Engineer: A tryptophan on a target loop marks this site, beside a largely hydrophobic stretch of helix and strand. The target is a DUF4188 domain-containing protein from Bacillales.

Target sequence: MAAIHKGRYSAQIEGEFVVFIIGMRINWLWAIHKWLPVFNAMGPMIKELYQNPDTGFLGTEFMLNWRGVTLLQYWRSYDELEKYARGGLHLEAWKRFNTSIGSDGSVGIYHETYKAQSGSYETIYANMPKFGLAKVSSHVPSTGGMATSRRRMGGENEPAVETPQNP

The binder is a nanobody, numbered sequentially rather than by an antibody scheme.

Starting sequence: EVQLVESGGGLVQPGGSLRLSCAASGSISGIFVMAWYRQAPGKGRELVAGILVTGITFYADSVKGRFTISRDNAKNTLYLQMNSLRPEDTAVYYCAFILIFLDLGDAVLYWGQGTLVTVSS

In silico complex, binder last:
């Protein structure tokens, strides 16, 4: 059972990091034999990443959605992510997708990669367990001068708006 | 371990109806897909209908408009209402659940034992 942190919190991490969003879409729901293997390639890759902390992998969130799954991953750097993507289980899964599954449009795959640093992101968590960036970085109360999204992005606020105190 | 038990099969005349049930027991957290398959004598197993955890349903073309898949989340039971049955619907019907075990990084397909449906004039 995940611990719920009542109140408002934010996450801060030193230096640059990478947000990597990767997922699959089931285009043909009836074609279970086509999409189940794509799904099952994800588990071994996630296990490999947690077993090898020197890869630069910081953590992931696994999310089911209407037509598939999305992984939200955090990496120390783009170079480390790219090095991982070029080999190991990821390369084998990609080869299998291209040769046996992906040519008919029954399953889609995608990713988006974002490099982030101080001043280019903000987070807020209300009544949440540690989630996303907060699982792999600091987890601090978001009160007082950090009450607005603009201030958390490193900018100046509009005139202050009262924020409820944490419990 | 997940166990699936089908019931509700039997002999029915063309144009009749049957309702199949699939009761799931064991560790059933993480259900992603529940589906019905069927296998006619001498043929391969084919998908009949499915329902995603999100509630989205899908059907084989041969049964659209005649069959309805549904679930009872409180009882962990999957249903197939089969109306306007035809002789070509004769088959062993199998329940299948796909469970996702996020901490294992796995998706596992479980099968039931099957229930026979015979549509005979």
């Amino acid at each position: 059972m995940a611990a719920i942190h009542k109140g408002r919190y934010s996450a801060q991490i030193e230096g640059e990091f990478v947000v990597f969003i990767i997922g699959m879409r089931i285009n043909w729901l009836w074609a279970i034999h086509k999409w189940l293997p794509v799904f099952n390639a994800m588990g071994p890759m996630i296990k490999e990443l947690y077993q090898n902390p020197d890869t630069g992998f910081l953590g992931t969130e696994f999310m089911l959605n209407w037509r598939g799954v999305t992984l939200l991953q955090y990496w120390r750097s783009y170079d480390e992510l790219e090095k991982y993507a070029r080999g190991g289980l990821h390369l084998e899964a990609w080869k299998r997708f291209n040769t046996s599954i992906g040519s008919d449009g029954s399953v889609g795959i995608y990713h988006e990669t974002y490099k982030a640093q101080s001043g280019s992101y903000e987070t807020i968590y209300a009544n949440m367990p540690k989630f996303g960036l907060a699982k792999v970085s600091s987890h601090v109360p978001s009160t007082g001068g950090m009450a607005t999204s603009r201030r958390r992005m490193g900018g100046e606020n509009e005139p202050a708006v009262e924020t409820p105190q944490n419990p | 371990e997940v166990q699936l038990v089908e019931s509700g099969g039997g002999l029915v005349q063309p144009g009749g109806s049957l309702r199949l049930s699939c009761a799931a027991s064991g560790s059933i957290s993480g259900i992603f897909v529940m589906a019905w398959y069927r296998q006619a004598p001498g043929k391969g197993r084919e998908l009949v209908a499915g329902i995603l955890v999100t509630g989205i349903t899908f059907y084989a073309d041969s049964v659209k408009g005649r069959f309805t898949i549904s679930r009872d989340n409180a009882k962990n039971t999957l249903y197939l209402q089969m109306n306007s049955l035809r002789p070509e619907d004769t088959a062993v019907y199998y329940c299948a659940f796909i469970l996702i075990f996020l901490d294992l990084g796995d998706a596992v397909l479980y099968w039931g034992q099957g229930t026979l449906v015979t549509v005979s004039s």

Analyst: Every structure and outcome here is a model's prediction, untested by experiment.

Engineer: In the binder's CDR3, Leu104 has no steady contact and Asp106 grazes target Phe39 and Asn40. Do Leu104 to Arg and Asp106 to Lys leave binding unchanged?

Analyst: No, predicted binding goes up, and both stay. Arg104 only brushes target Gly43, and Lys106 keeps the same light contacts. Added positive charge may help, but the contacts don't explain the gain.

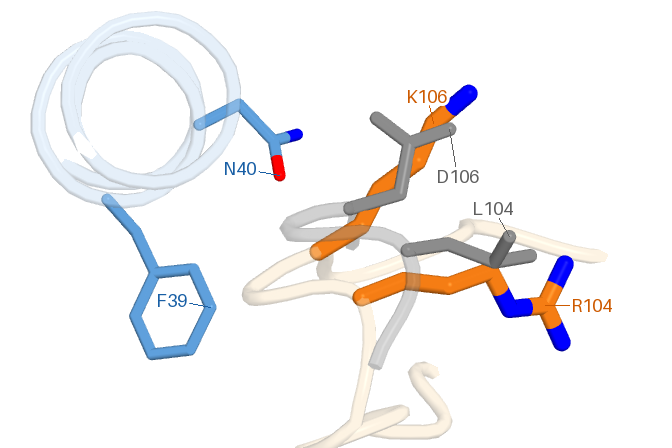
Leu104 to Arg and Asp106 to Lys near target Phe39 and Asn40, with old side chains gray, new ones orange and target residues blue. Each close-up shows one of several predicted models, with close polar atoms joined by dashes; the text counts only contacts that most of the models share.

Engineer: Binder Gly105 makes a backbone hydrogen bond with target Gly43. Should Gly105 to Ile go into the affinity-maturation round?

Analyst: Yes; it seems to boost predicted binding and joins the running best. Ile105 lies against target Met42, Gly43, Ile46 and Phe62, probably covering hydrophobic surface that glycine cannot reach.

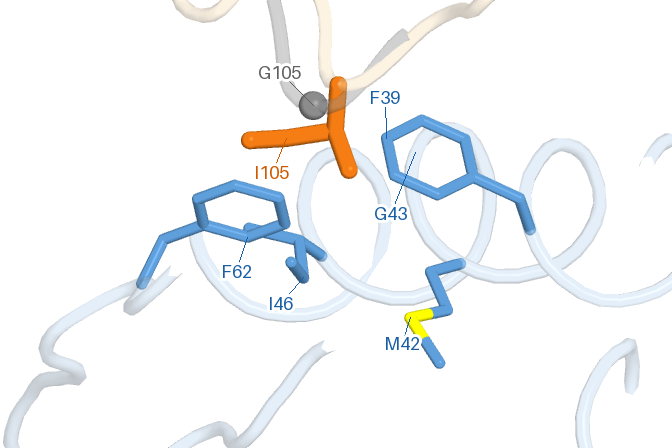
Gly105 to Ile among target Met42, Gly43, Ile46 and Phe62.

Engineer: In CDR1, Phe32 contacts target Ile26, Trp35 and Leu64. In CDR2, Leu52 meets target Leu29, and Phe58 meets Leu29 and Trp30. Do Phe32 to Pro, Leu52 to Arg and Phe58 to Tyr make a better binder?

Analyst: No, a far worse one by prediction, with no reliable pose. Losing the Phe32 ring or putting charge beside target Leu29 could be responsible, but the mutations can't be separated.

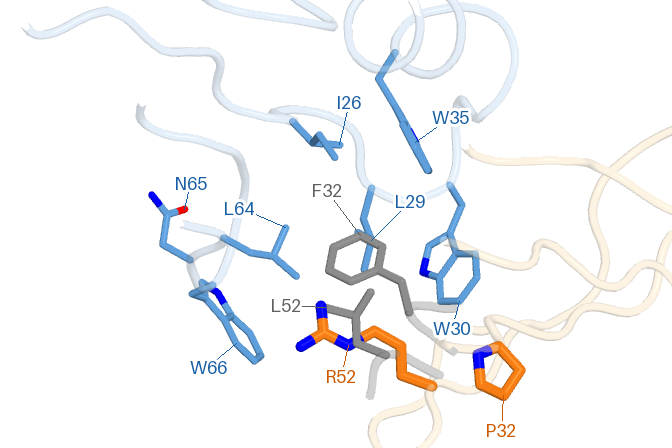
Phe32 to Pro and Leu52 to Arg near target Ile26, Leu29, Trp35 and Leu64.

Engineer: Binder Phe58 rests on target Leu29 and Trp30, while Lys106 skims Phe39 and Asn40. Claim: Phe58 to Val with Lys106 to Val beats the running best. Agree or disagree?

Analyst: Disagree; it is expected to bind far worse, and its placement is uncertain. Valine may be too short at 58, though the lost lysine could also matter.

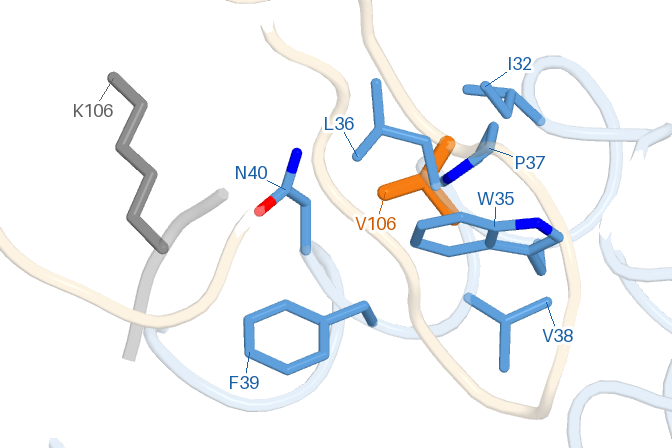
Lys106 to Val, laid onto the earlier design's pose, near target Phe39 and Asn40.

Engineer: Binder Val33 touches target Trp35, and Val53 has no stable partner. Do Val33 to Leu and Val53 to Tyr leave binding unchanged?

Analyst: No, modelled binding rises, so both carry forward. Leu33 contacts target Ile32, and Tyr53 just reaches Asn65 and Trp66. Longer side chains plausibly fill spare room, though either could account for the gain.

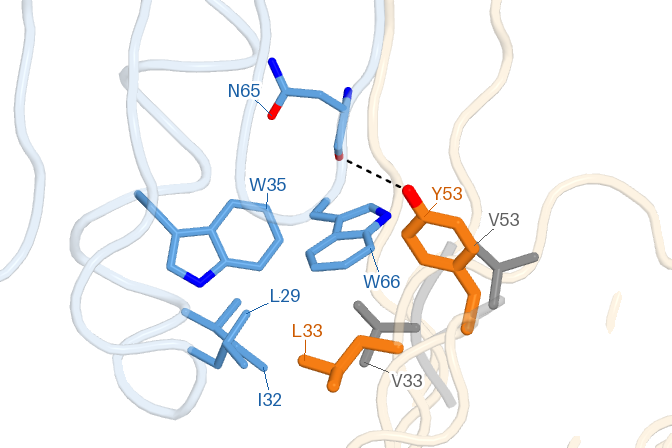
Val33 to Leu and Val53 to Tyr near target Ile32, Trp35, Asn65 and Trp66.

Engineer: Binder Phe32 sits against target Ile26, Trp35 and Leu64, and Phe58 against Leu29 and Trp30. Should Phe32 to Tyr and Phe58 to Tyr go into maturation?

Analyst: No; they seem to undermine predicted binding. Tyr32 has no steady contact, and Tyr58 keeps only target Trp30. Binder Ile98 and Ile100 also lose target Trp35 and Leu64, respectively. A hydroxyl may fit poorly in the nonpolar surroundings of position 32.

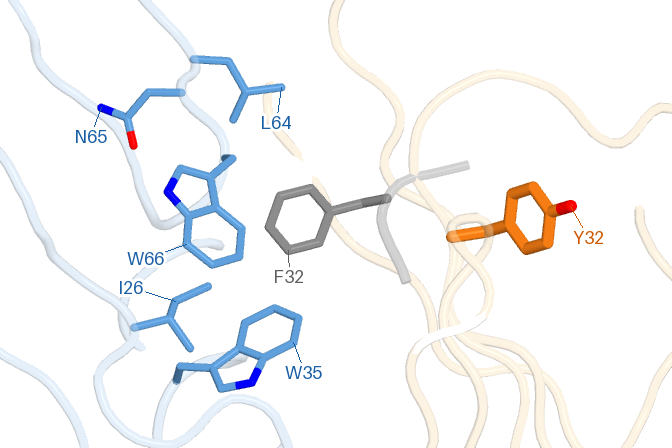
Phe32 to Tyr beside target Ile26, Trp35 and Leu64.

Engineer: Binder Tyr53 grazes target Asn65 and Trp66, and Ile105 now contacts Gly43 and Phe62. Do Tyr53 to His and Ile105 to Val make a better binder?

Analyst: No, it's predicted to be no different, so neither is kept. His53 makes the same light contacts, and Val105 meets target Met42, Gly43, Ile46 and Phe62. A smaller branched side chain apparently suffices.

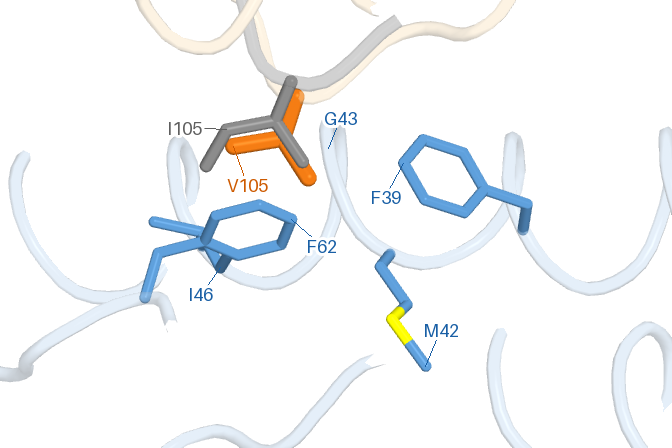
Ile105 to Val among target Met42, Gly43, Ile46 and Phe62.

Engineer: Binder Phe58 covers target Leu29 and Trp30, and Ile105 covers Gly43 and Phe62. Claim: Phe58 to Met with Ile105 to Thr beats the running best. Agree?

Analyst: Disagree; computed binding is about equal, and both are left out. Met58 retains target Trp30, while Thr105 touches Met42, Gly43 and Phe62. Methionine's length may substitute for a ring, and threonine resembles valine in shape.

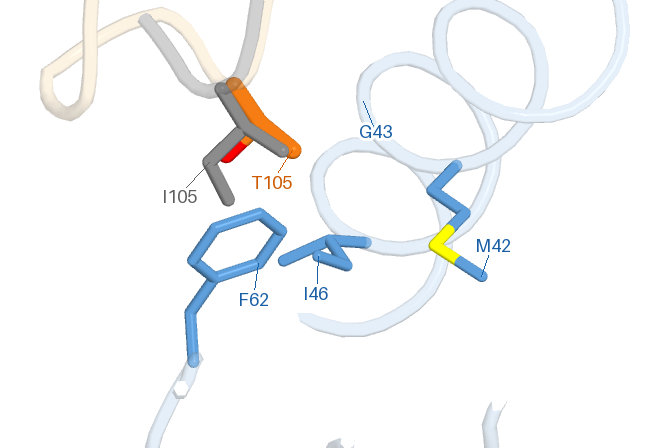
Ile105 to Thr beside target Met42, Gly43, Ile46 and Phe62.

Engineer: Binder Leu52 brushes target Leu29 and Trp66; in CDR3, Leu102 contacts target Phe62 and Leu109 contacts Ile32. Do Leu52 to Asn, Leu102 to Phe and Leu109 to Tyr leave binding unchanged?

Analyst: No, predicted binding goes down. Yet Asn52 meets target Leu29 and Trp30, Phe102 adds Leu64, and Tyr109 adds Leu36. Binder Phe58 loses target Leu29 and Ile98 loses Trp35, so the new contacts may come at the expense of existing ones.

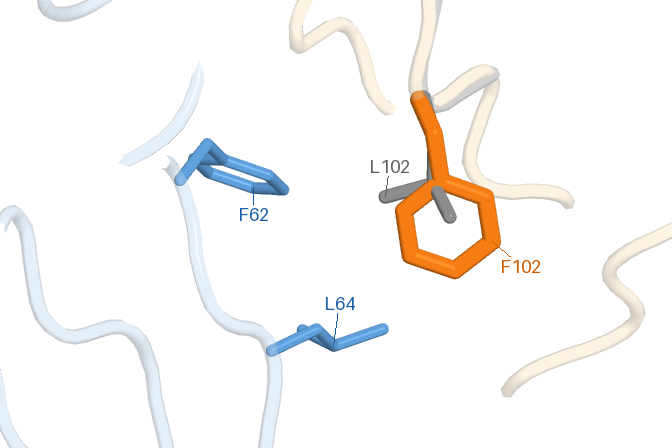
Leu102 to Phe beside target Phe62 and Leu64.

Engineer: Binder Arg104 skims target Gly43, and Ile105 rests on Gly43 and Phe62. Should Arg104 to Lys and Ile105 to Met go into maturation?

Analyst: Optional; modelled binding seems unaffected, and the running best stands. Lys104 preserves the charge and faint contact, while Met105 reaches target Gly43, Ile46 and Phe62. Position 105 appears to accept several shapes.

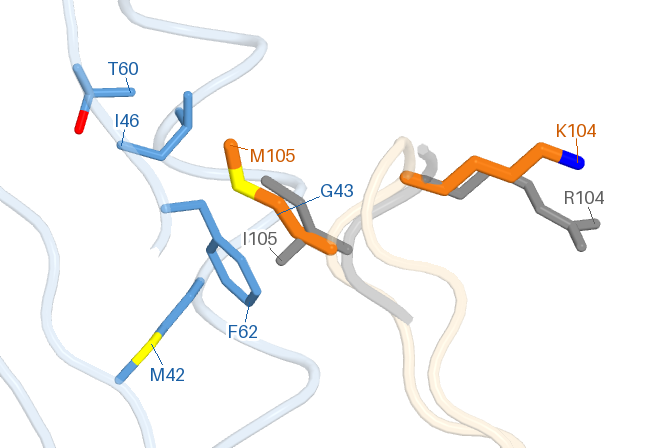
Arg104 to Lys and Ile105 to Met near target Gly43, Ile46 and Phe62.

Engineer: Binder Ile56 currently lacks a steady contact, Phe58 touches target Leu29 and Trp30, and Leu102 touches Phe62. Do Ile56 to Met, Phe58 to Tyr and Leu102 to Glu make a better binder?

Analyst: Yes, by prediction they do, and all three stay. Met56 reaches target Trp66, Tyr58 holds Trp30, and Glu102 still lies against Phe62. Binder Phe32 adds target Leu29 and Trp66, and Leu33 adds Trp30. Closer packing around these tryptophans may explain it, though no mutation earns sole credit.

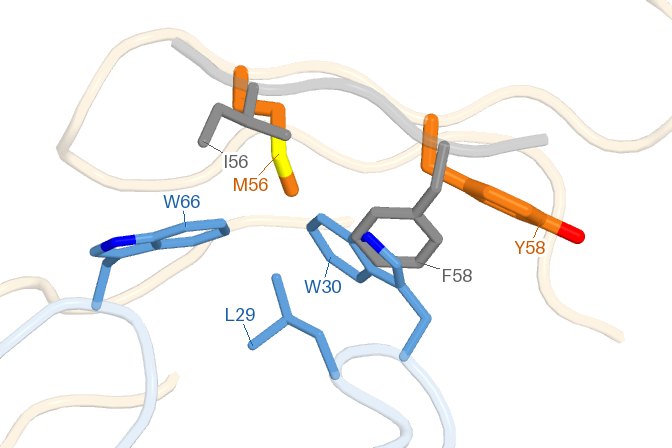
Ile56 to Met and Phe58 to Tyr near target Leu29, Trp30 and Trp66.

Engineer: Binder Leu52 now sits against target Leu29 and Trp66. Claim: Leu52 to Ile beats the running best. Agree?

Analyst: Disagree; it's predicted to be about equal, so leucine remains. Ile52 keeps both partners and adds target Trp30. The two isomers probably supply similar hydrophobic bulk.

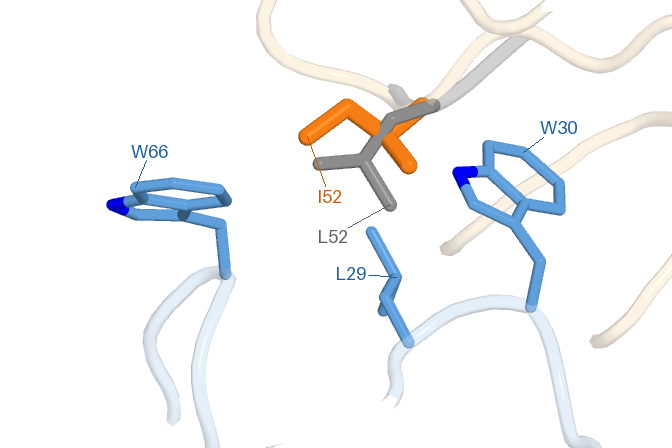
Leu52 to Ile among target Leu29, Trp30 and Trp66.

Engineer: Binder Phe32 now contacts target Ile26, Leu29, Trp35, Leu64 and Trp66. Does Phe32 to Tyr alone leave binding unchanged?

Analyst: No, computed binding drops. Tyr32 holds none of those contacts steadily, and binder Leu33 loses target Ile32. The hydroxyl is the only difference, which suggests this pocket lacks room or a hydrogen-bonding partner for it.

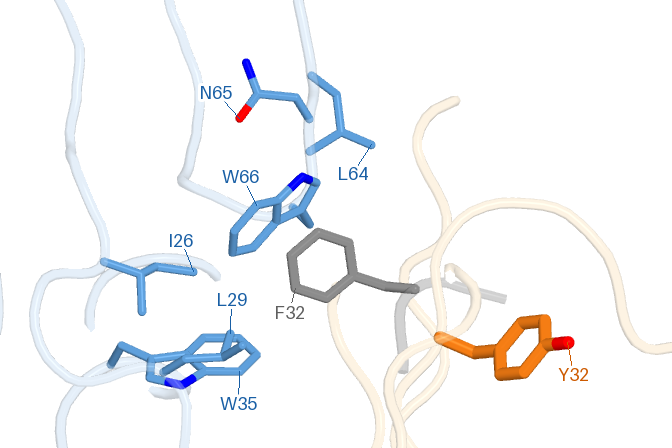
Phe32 to Tyr among target Ile26, Leu29, Trp35, Leu64 and Trp66.

Engineer: In CDR3, Ile98 contacts target Ile32 and Trp35, while Ala107 touches target Phe39 and hydrogen-bonds through its backbone to Asn40. Should Ile98 to Tyr and Ala107 to Arg go into maturation?

Analyst: No; they seem to undermine predicted binding severely, leaving no trustworthy pose. Both add bulk against the target's helical surface, so crowding is plausible at either position.

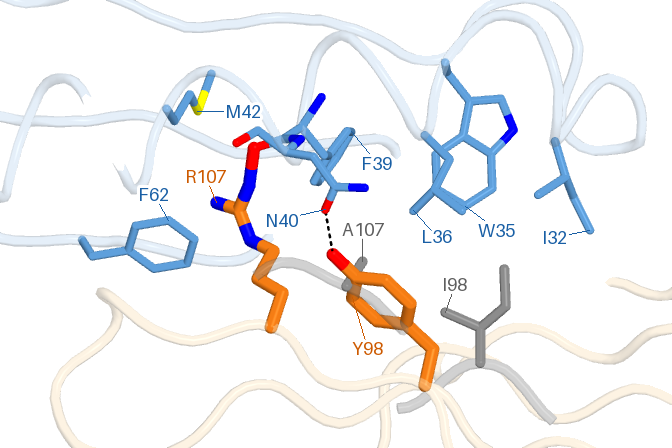
Ile98 to Tyr and Ala107 to Arg near target Ile32, Trp35, Phe39 and Asn40.

Engineer: Binder Thr54 grazes target Trp66, and Tyr58 rests on Trp30. Do Thr54 to Ser and Tyr58 to Phe make a better binder?

Analyst: No, a worse one in the model. Ser54 contacts target Trp66 and Phe58 regains Leu29, but binder Phe32 loses target Leu29 and Trp66, and Leu33 loses Trp30. That reverses the earlier CDR1 gains, perhaps explaining the drop, although either mutation could be the cause.

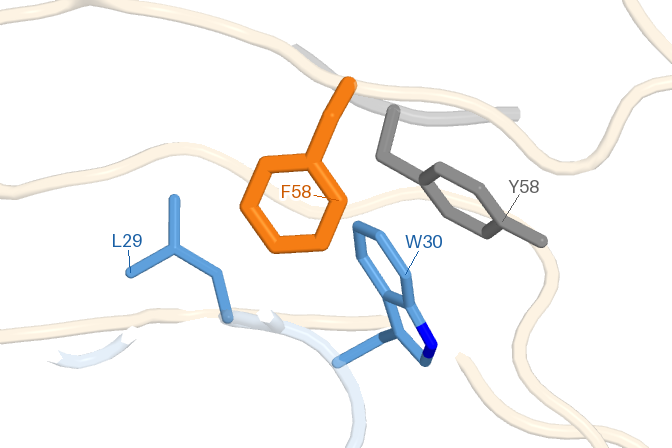
Tyr58 to Phe beside target Leu29 and Trp30.

Engineer: Binder Ala35 only brushes target Trp30. Claim: Ala35 to Pro beats the running best. Agree?

Analyst: Disagree; expected binding is about equal, so alanine stays. Pro35 grazes target Trp30 and Ile32, probably too lightly to matter.

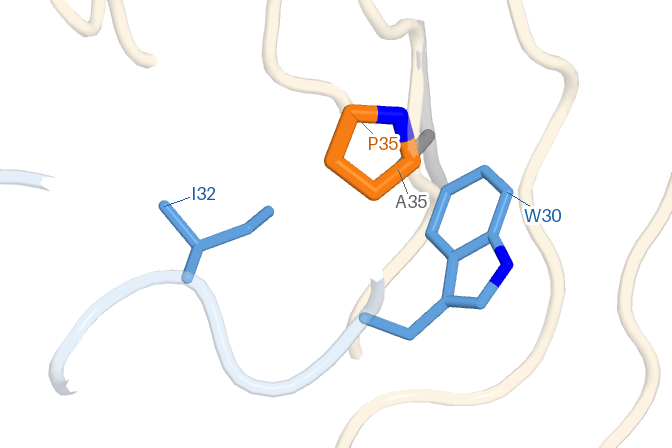
Ala35 to Pro near target Trp30 and Ile32.

Engineer: Which design is best overall, and what does this target want?

Analyst: The best carries Leu33, Tyr53, Met56, Tyr58, Glu102, Arg104, Ile105 and Lys106. It is predicted to bind far better than the start, with a confidently modelled interface.

Final sequence: EVQLVESGGGLVQPGGSLRLSCAASGSISGIFLMAWYRQAPGKGRELVAGILYTGMTYYADSVKGRFTISRDNAKNTLYLQMNSLRPEDTAVYYCAFILIFEDRIKAVLYWGQGTLVTVSS

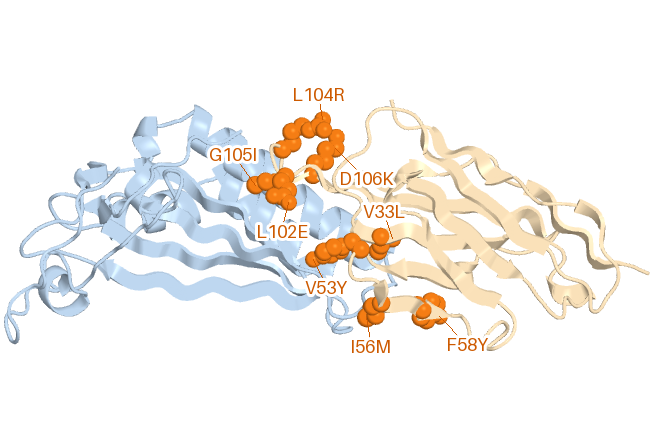
The final complex, with the target pale blue, the binder pale orange and side chains that differ from the start as orange spheres.

Analyst: The predictions favor broad hydrophobic coverage, centered on binder Phe32 against target Ile26, Leu29, Trp35, Leu64 and Trp66. Around target Trp30, they favor binder Leu33, framework Leu47 and a large side chain such as Tyr58. Around target Trp66, they favor leucine or isoleucine at binder position 52, Met56, and Tyr53, which hydrogen-bonds to that tryptophan's backbone.

In CDR3, they favor keeping Ile98, Ile100 and small Ala107 against the target's helical face. Position 105 does better with isoleucine than glycine, and valine, threonine and methionine appear tolerated. Charge is accommodated at 102, 104 and 106.

The clearest thing to avoid is tyrosine at binder position 32. Proline there, arginine or asparagine at 52, valine at 58 and added bulk at 98 or 107 also warrant caution, though each appears only in combinations predicted to bind worse.